The target is a bacterial PTS EIIB type-2 domain-containing protein.

Target sequence: MSSAKYRALVCCRAGMGSSAMLKIKCDQVINEEGYSIATETGNLDAIQDFDGDLVITMSDLAEELLADAKIAHVAGIRNIVDKKEIKEQLEAFLEAVEA

Starting nanobody, numbered sequentially along the chain: QVQLVETGGGLVQPGGSLRLSCTASGFTISEYIMRWVRQAPGKGLEWLSGIAPSTGATTYADSVKGRFTISRDNAKNTLYLQMNSLQPDDTAVYFCAAIRVLYRGGYLYASPKEYWGQGTQVTVSS

Structure prediction before any mutation:
């Protein structure tokens, strides 16, 4: 039985379907690469109750979310369907927390 | 040498206003996450507000949203907290804190090393 070591919240400012699409792409990368990361989606309000390890969001929100004392790690994505960008940022996160 | 010095505290009546200042030396505040945090008597630390380094975007705890405003003057290397509609349960020592952001492309994280001021007392009493 597997369980993920890390939890990530996927959220976007728009709230339409962008979080769902970004989560799908993140999950595809996670599965392809074998990362131990479980994702969940929410709106920006979900950050207040999130007790996991990483927030994945759009690049223009990343610094703002770090200003919140509860958030220590943020992956800011420019293109929500760009799996290469997603992979690079998830690897950077894993390197920072596992080193 | 990094130093943060808070000023502007004091005694104020309920409904009153105060403006706190936090002057930084040894680093440039526009390169750091700047935060206000308070500690009421016998209580733990409560985060109040933060301002992002490059963008200047602000965030607030629900308990102070609409009453407190964080701002900064980068030329003076000074962070501010404007506090309006103060009530007795706002009585606390108020601290500013500075946290370096580490960047790796679009991935960002807050350094675990934080710098804190010594605090300034705010007392709200009739």
């Amino acid at each position: 039985m597997s369980s993920a070591k890390y939890r990530a919240l996927v959220c976007c400012r728009a709230g339409m379907g962008s979080s769902a699409m970004l989560k799908i792409k993140c999950d595809q990368v996670i599965n392809e690469e074998g990362y131990s990361i479980a994702t969940e989606t929410g709106n920006l309000d979900a950050i207040q109750d999130f007790d996991g390890d990483l927030v994945i969001t759009m690049s223009d929100l990343a610094e703002e979310l770090l200003a919140d004392a509860k958030i220590a790690h943020v992956a800011g994505i420019r293109n929500i369907v760009d799996k290469k960008e997603i992979k690079e940022q998830l690897e950077a996160f894993l390197e920072a927390v596992e080193a | 040498q990094v130093q943060l010095v808070e000023t502007g505290g004091g005694l104020v009546q309920p409904g009153g206003s105060l403006r706190l200042s936090c002057t930084a030396s040894g680093f440039t505040i526009s390169e750091y996450i700047m935060r206000w945090v308070r500690q009421a008597p016998g209580k733990g630390l409560e985060w109040l507000s933060g301002i992002a380094p490059s963008t200047g975007a602000t965030t607030y705890a629900d308990s102070v949203k609409g009453r407190f405003t964080i701002s900064r003057d980068n030329a003076k290397n000074t962070l501010y907290l404007q506090m309006n509609s103060l009530q007795p349960d706002d009585t606390a020592v108020y601290f500013c804190a500075a946290i370096r952001v580490l960047y790796r492309g679009g991935y960002l994280y807050a350094s675990p090393k934080e710098y804190w001021g010594q605090g300034t007392q705010v007392t709200v009493s009739s």

All structures and outcomes here are computed predictions, and none has been measured experimentally.

Q: In the binder's CDR3, Leu108 rests against the target's helical Ala62, Glu63 and Leu66, and pairs its backbone with target Val74. What does Leu108Val do?

A: Computed binding goes up, and this variant becomes the parent sequence. Valine keeps the backbone hydrogen bond and trades contact with Glu63 for packing against Val74. Its shorter, beta-branched side chain probably suits a position alongside a target strand.

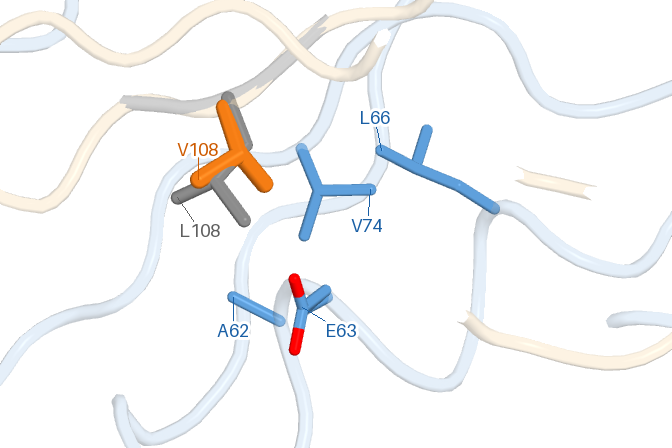
Leu108Val, with the old side chain gray, the new one orange, and target Ala62, Glu63, Leu66 and Val74 blue. Throughout, dashed lines are the polar contacts of just the one model drawn; some don't hold up in repeat predictions, and the text doesn't count them.

Q: Ala52 in CDR2 touches target Glu64. How does Ala52Leu fare?

A: The replacement is predicted to be very damaging and is dropped. The nanobody can no longer be placed reliably on the target, perhaps because leucine lacks room against the helix.

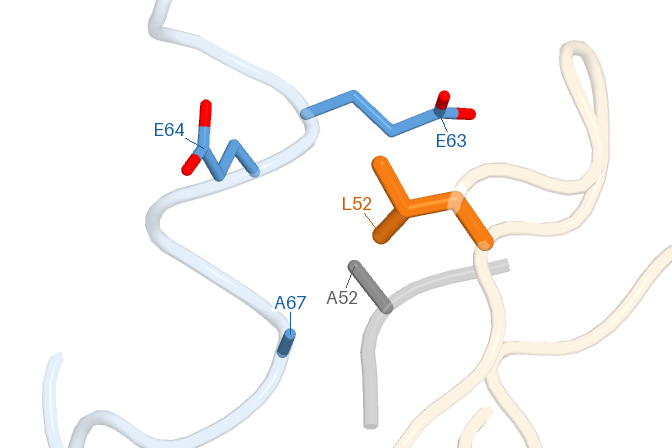
Ala52Leu beside target Glu63, Glu64 and Ala67.

Q: Arg104 in CDR3 lies against target Ala92 and forms a salt bridge with Glu95. What follows from Arg104Tyr?

A: Predicted affinity is much lower, so arginine stays. Tyrosine still meets Ala92, but the salt bridge disappears and several other contacts shift. The missing positive charge is the likely cause.

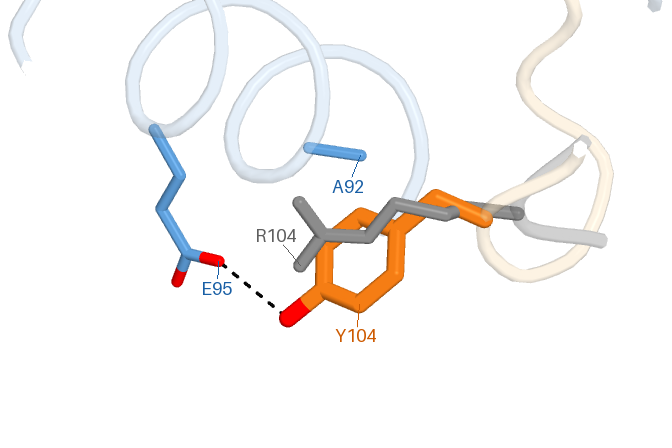
Arg104Tyr with target Ala92 and Glu95.

Q: And if Arg104Trp replaces that same partner of target Ala92 and Glu95?

A: Computed binding again goes down sharply. Tryptophan also keeps Ala92 and loses the salt bridge, suggesting that aromatic bulk cannot stand in for charge here.

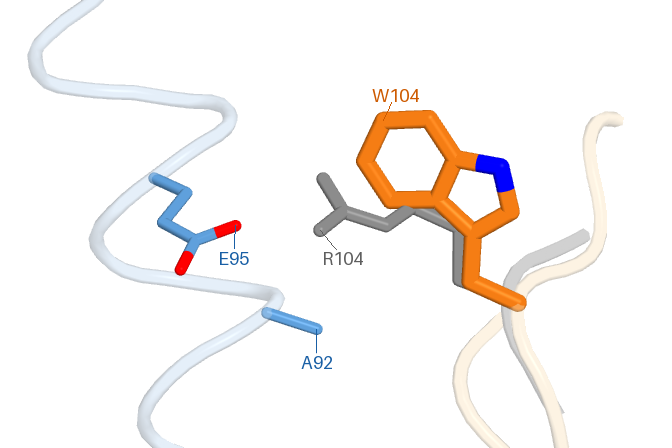
Arg104Trp with target Ala92 and Glu95.

Q: Gly106 in CDR3 shares a backbone hydrogen bond with Gly76 on a target strand. What happens with Gly106Asn?

A: The modelled interface deteriorates greatly, and glycine is retained. Asparagine preserves that bond, touches target Ser59, Gly76 and Arg78, and hydrogen-bonds to Glu85. These gains do not explain the result. Fitting a side chain here may strain the loop or shift the binder, which loses contacts with target Glu64 and Asp68.

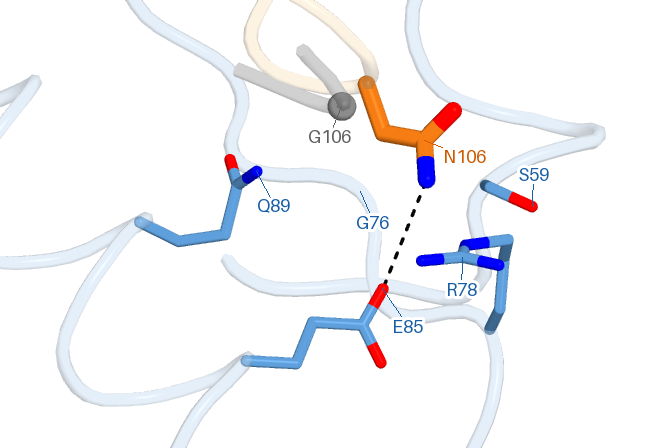
Gly106Asn among target Ser59, Gly76, Arg78, Glu85 and Gln89.

Q: Binder Val108 nestles against target Ala62, Leu66 and Val74, bonding to the Val74 backbone. What is the effect of Val108Pro?

A: It is predicted to weaken binding severely, leaving the parent sequence unchanged. No dependable bound arrangement emerges. Proline has no backbone NH and restricts the chain's shape, which probably disrupts pairing with the target strand.

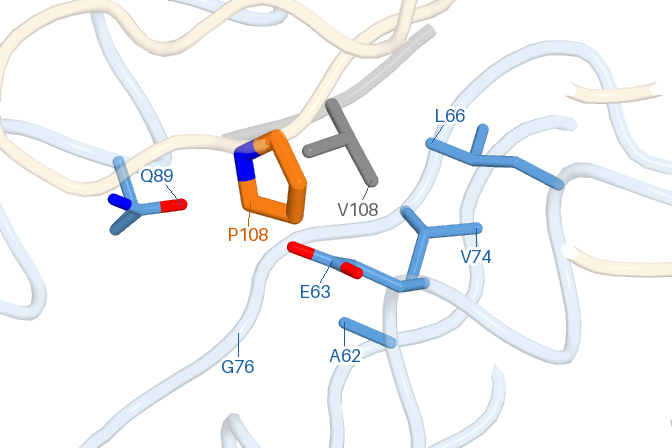
Val108Pro with target Ala62, Glu63, Leu66, Val74, Gly76 and Gln89.

Q: Tyr103 in CDR3 hydrogen-bonds to target Glu63. What comes of Tyr103Arg?

A: Predicted affinity is higher, and the replacement is carried forward. A salt bridge to Glu63 takes the place of the hydrogen bond, so a positive side chain appears to suit this acidic spot better than a neutral hydroxyl.

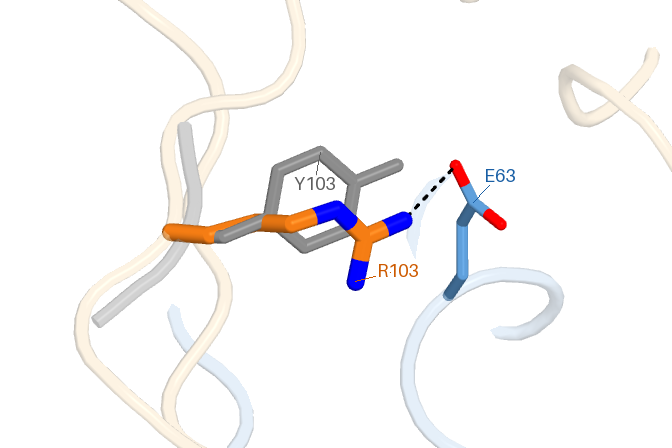
Tyr103Arg beside target Glu63.

Q: Tyr107 in CDR3 contacts target His73, Gln89, Ala92, Phe93 and Ala96, hydrogen-bonding to His73 and, through its backbone, to Gln89. How does Tyr107Leu compare?

A: Computed binding goes down steeply, so tyrosine remains. Leucine reaches target Ala75 and keeps the backbone bond, but loses the His73 hydrogen bond and the packing against Gln89 and Ala96. This site between strand and helix seems to need tyrosine's reach and polar tip.

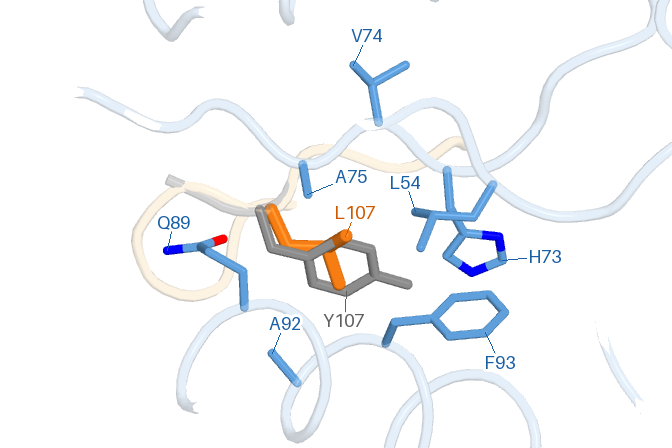
Tyr107Leu among target Leu54, His73, Val74, Ala75, Gln89, Ala92 and Phe93.

Q: Arg35 in CDR1 leans on Ala69 in a target loop. What does Arg35Glu do?

A: This charge reversal is predicted to be highly damaging and is discarded. The complex is too uncertain for its contacts to be read, though repulsion from nearby target Asp68 is a plausible cause.

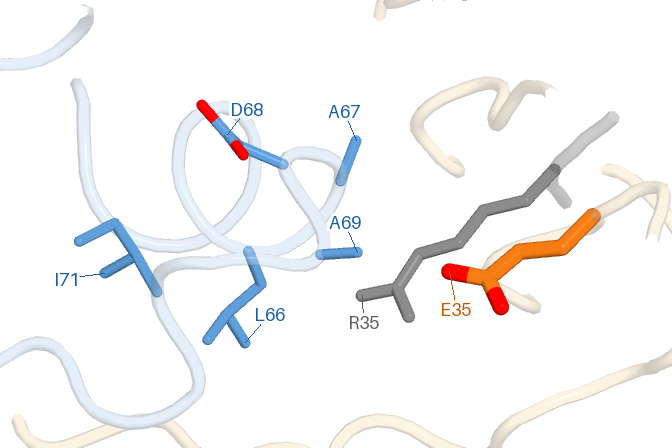
Arg35Glu with target Leu66, Ala67, Asp68, Ala69 and Ile71.

Q: Binder Ala52 still sits against target Glu64. What about Ala52Phe?

A: Predicted affinity is far lower, and alanine stays. As with leucine, no trustworthy placement is found, which supports the idea that large side chains do not fit here.

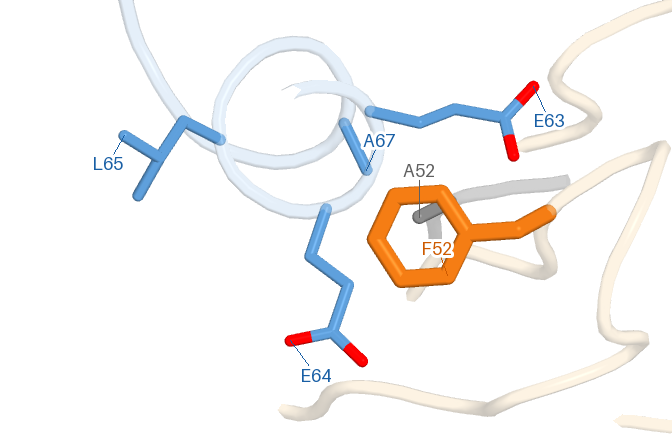
Ala52Phe beside target Glu63, Glu64, Leu65 and Ala67.

Q: Ile33 in CDR1 makes a hydrophobic contact with target Leu66. What changes with Ile33Leu?

A: The modelled interface deteriorates, and the variant is set aside. Leucine touches both Leu66 and target Ala67, while CDR2 gains contacts with target Glu63 and loses others with Glu64 and Asp68. This mixed exchange offers no clear explanation.

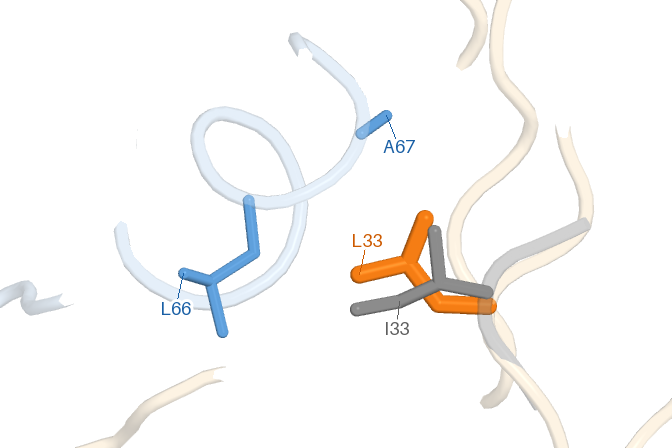
Ile33Leu with target Leu66 and Ala67.

Q: Thr59 in CDR2 meets target Ala67 and Asp68. How does the design respond to Thr59Phe?

A: Computed binding goes down a long way, so threonine is kept. Phenylalanine holds both contacts and adds target Glu64, which leaves the drop unexplained by contacts alone. A large nonpolar ring may be poorly suited to these acidic neighbours.

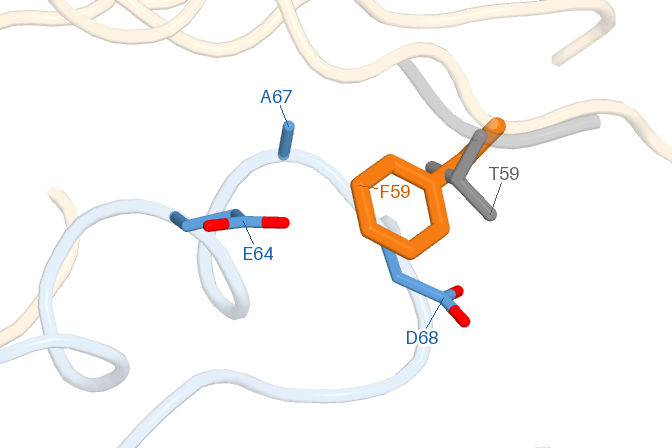
Thr59Phe with target Glu64, Ala67 and Asp68.

Q: Pro53 in CDR2 rests against target Glu63. What results from Pro53Ser?

A: The replacement is predicted to weaken binding greatly and is not adopted. Serine does form a hydrogen bond to Glu63, but proline's rigidity may matter more by holding the loop in shape.

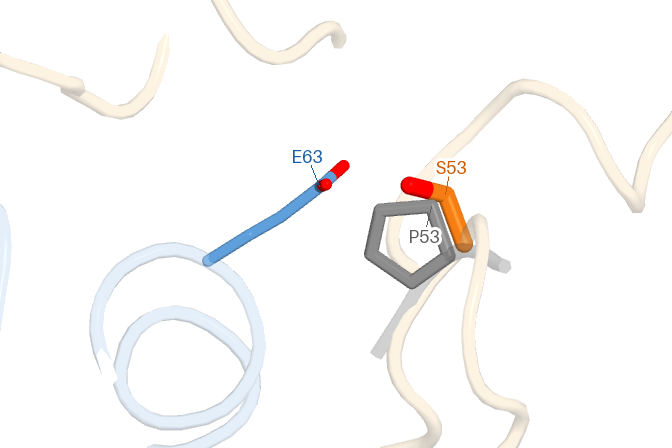
Pro53Ser beside target Glu63.

Q: Binder Tyr107 spans from target His73 to the helix bearing Gln89, Ala92, Phe93 and Ala96. What does Tyr107Val bring?

A: The modelled interface deteriorates badly, and the parent sequence stands. Valine touches target Ala75, Gln89 and Ala92 and retains the backbone bond to Gln89, but loses His73, Phe93 and Ala96. Like leucine, it is probably too short, and it offers no hydroxyl.

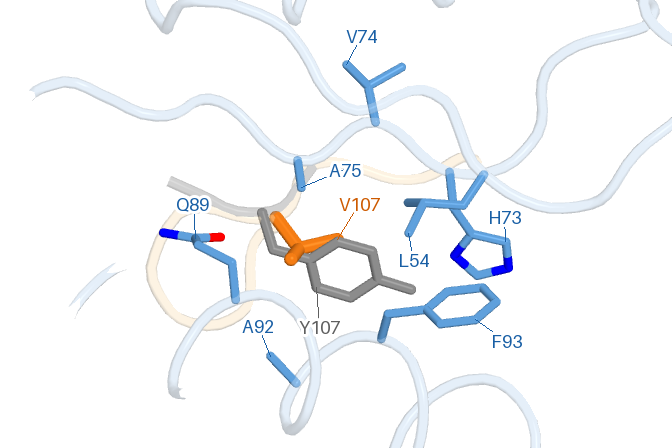
Tyr107Val among target Leu54, His73, Val74, Ala75, Gln89, Ala92 and Phe93.

Q: Ser54 in CDR2 only grazes target Glu63. What is the effect of Ser54Arg?

A: It is predicted to be advantageous and joins the parent sequence. The new arginine forms a salt bridge with Glu63, alongside the one from binder Arg103. Its length and charge probably turn a marginal contact into a useful one.

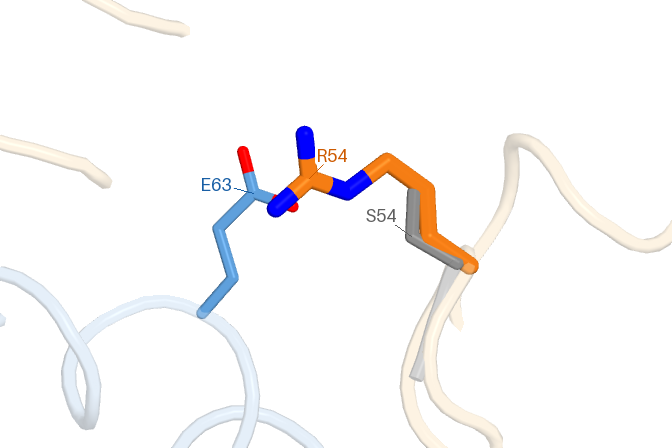
Ser54Arg beside target Glu63.

Q: Binder Val108 contacts target Ala62, Leu66 and Val74. What happens when Val108Leu restores the starting residue?

A: Predicted affinity is much lower, so valine stays. Leucine keeps the backbone bond but exchanges packing against Val74 for target Glu63, while binder Val101 loses its Glu63 contact. Valine again seems the better fit, and leucine may now also crowd the salt bridges at Glu63.

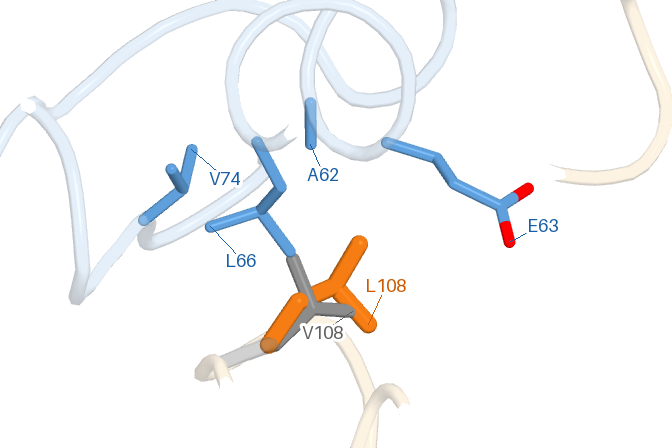
Val108Leu with target Ala62, Glu63, Leu66 and Val74.

The best design overall combines Leu108Val, Tyr103Arg and Ser54Arg. Its computed binding is far better than that of the starting nanobody, and its interface is predicted with confidence.

Final sequence: QVQLVETGGGLVQPGGSLRLSCTASGFTISEYIMRWVRQAPGKGLEWLSGIAPRTGATTYADSVKGRFTISRDNAKNTLYLQMNSLQPDDTAVYFCAAIRVLRRGGYVYASPKEYWGQGTQVTVSS

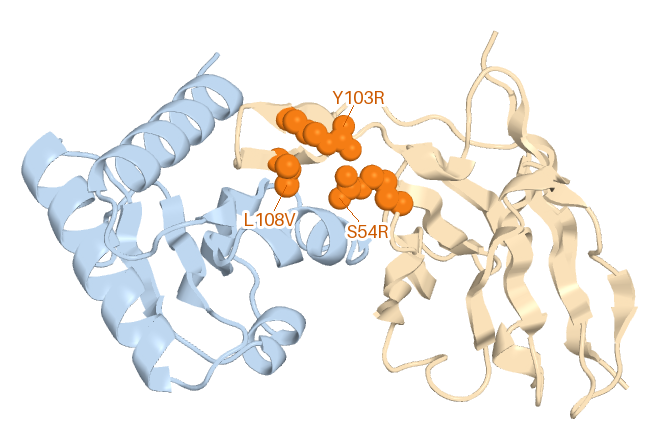
The final complex, with the target pale blue, the binder pale orange and the side chains changed from the start as orange spheres.

Against this target, the predictions favor positive side chains facing two helical glutamates: binder Arg54 and Arg103 for target Glu63, and binder Arg104 for target Glu95. They also favor a CDR3 whose backbone pairs with the target, through binder Gly106, Val108 and Ala110 opposite target Gly76, Val74 and Ala72. Within that binder stretch, glycine is preferred at 106, compact valine at 108, and tyrosine at 107, where it links target His73 to the neighbouring helix.

Elsewhere on the binder, the predictions favor keeping Ile33 against target Leu66, positive Arg35, small Ala52, rigid Pro53 and polar Thr59. They argue against bulky side chains at 52 or 59, a negative charge at 35, aromatics at 104, shorter aliphatics at 107, and proline or leucine at 108. Extra contacts alone are a poor guide, since the replacements at 33, 59 and 106 each touch more of the target yet lower computed binding.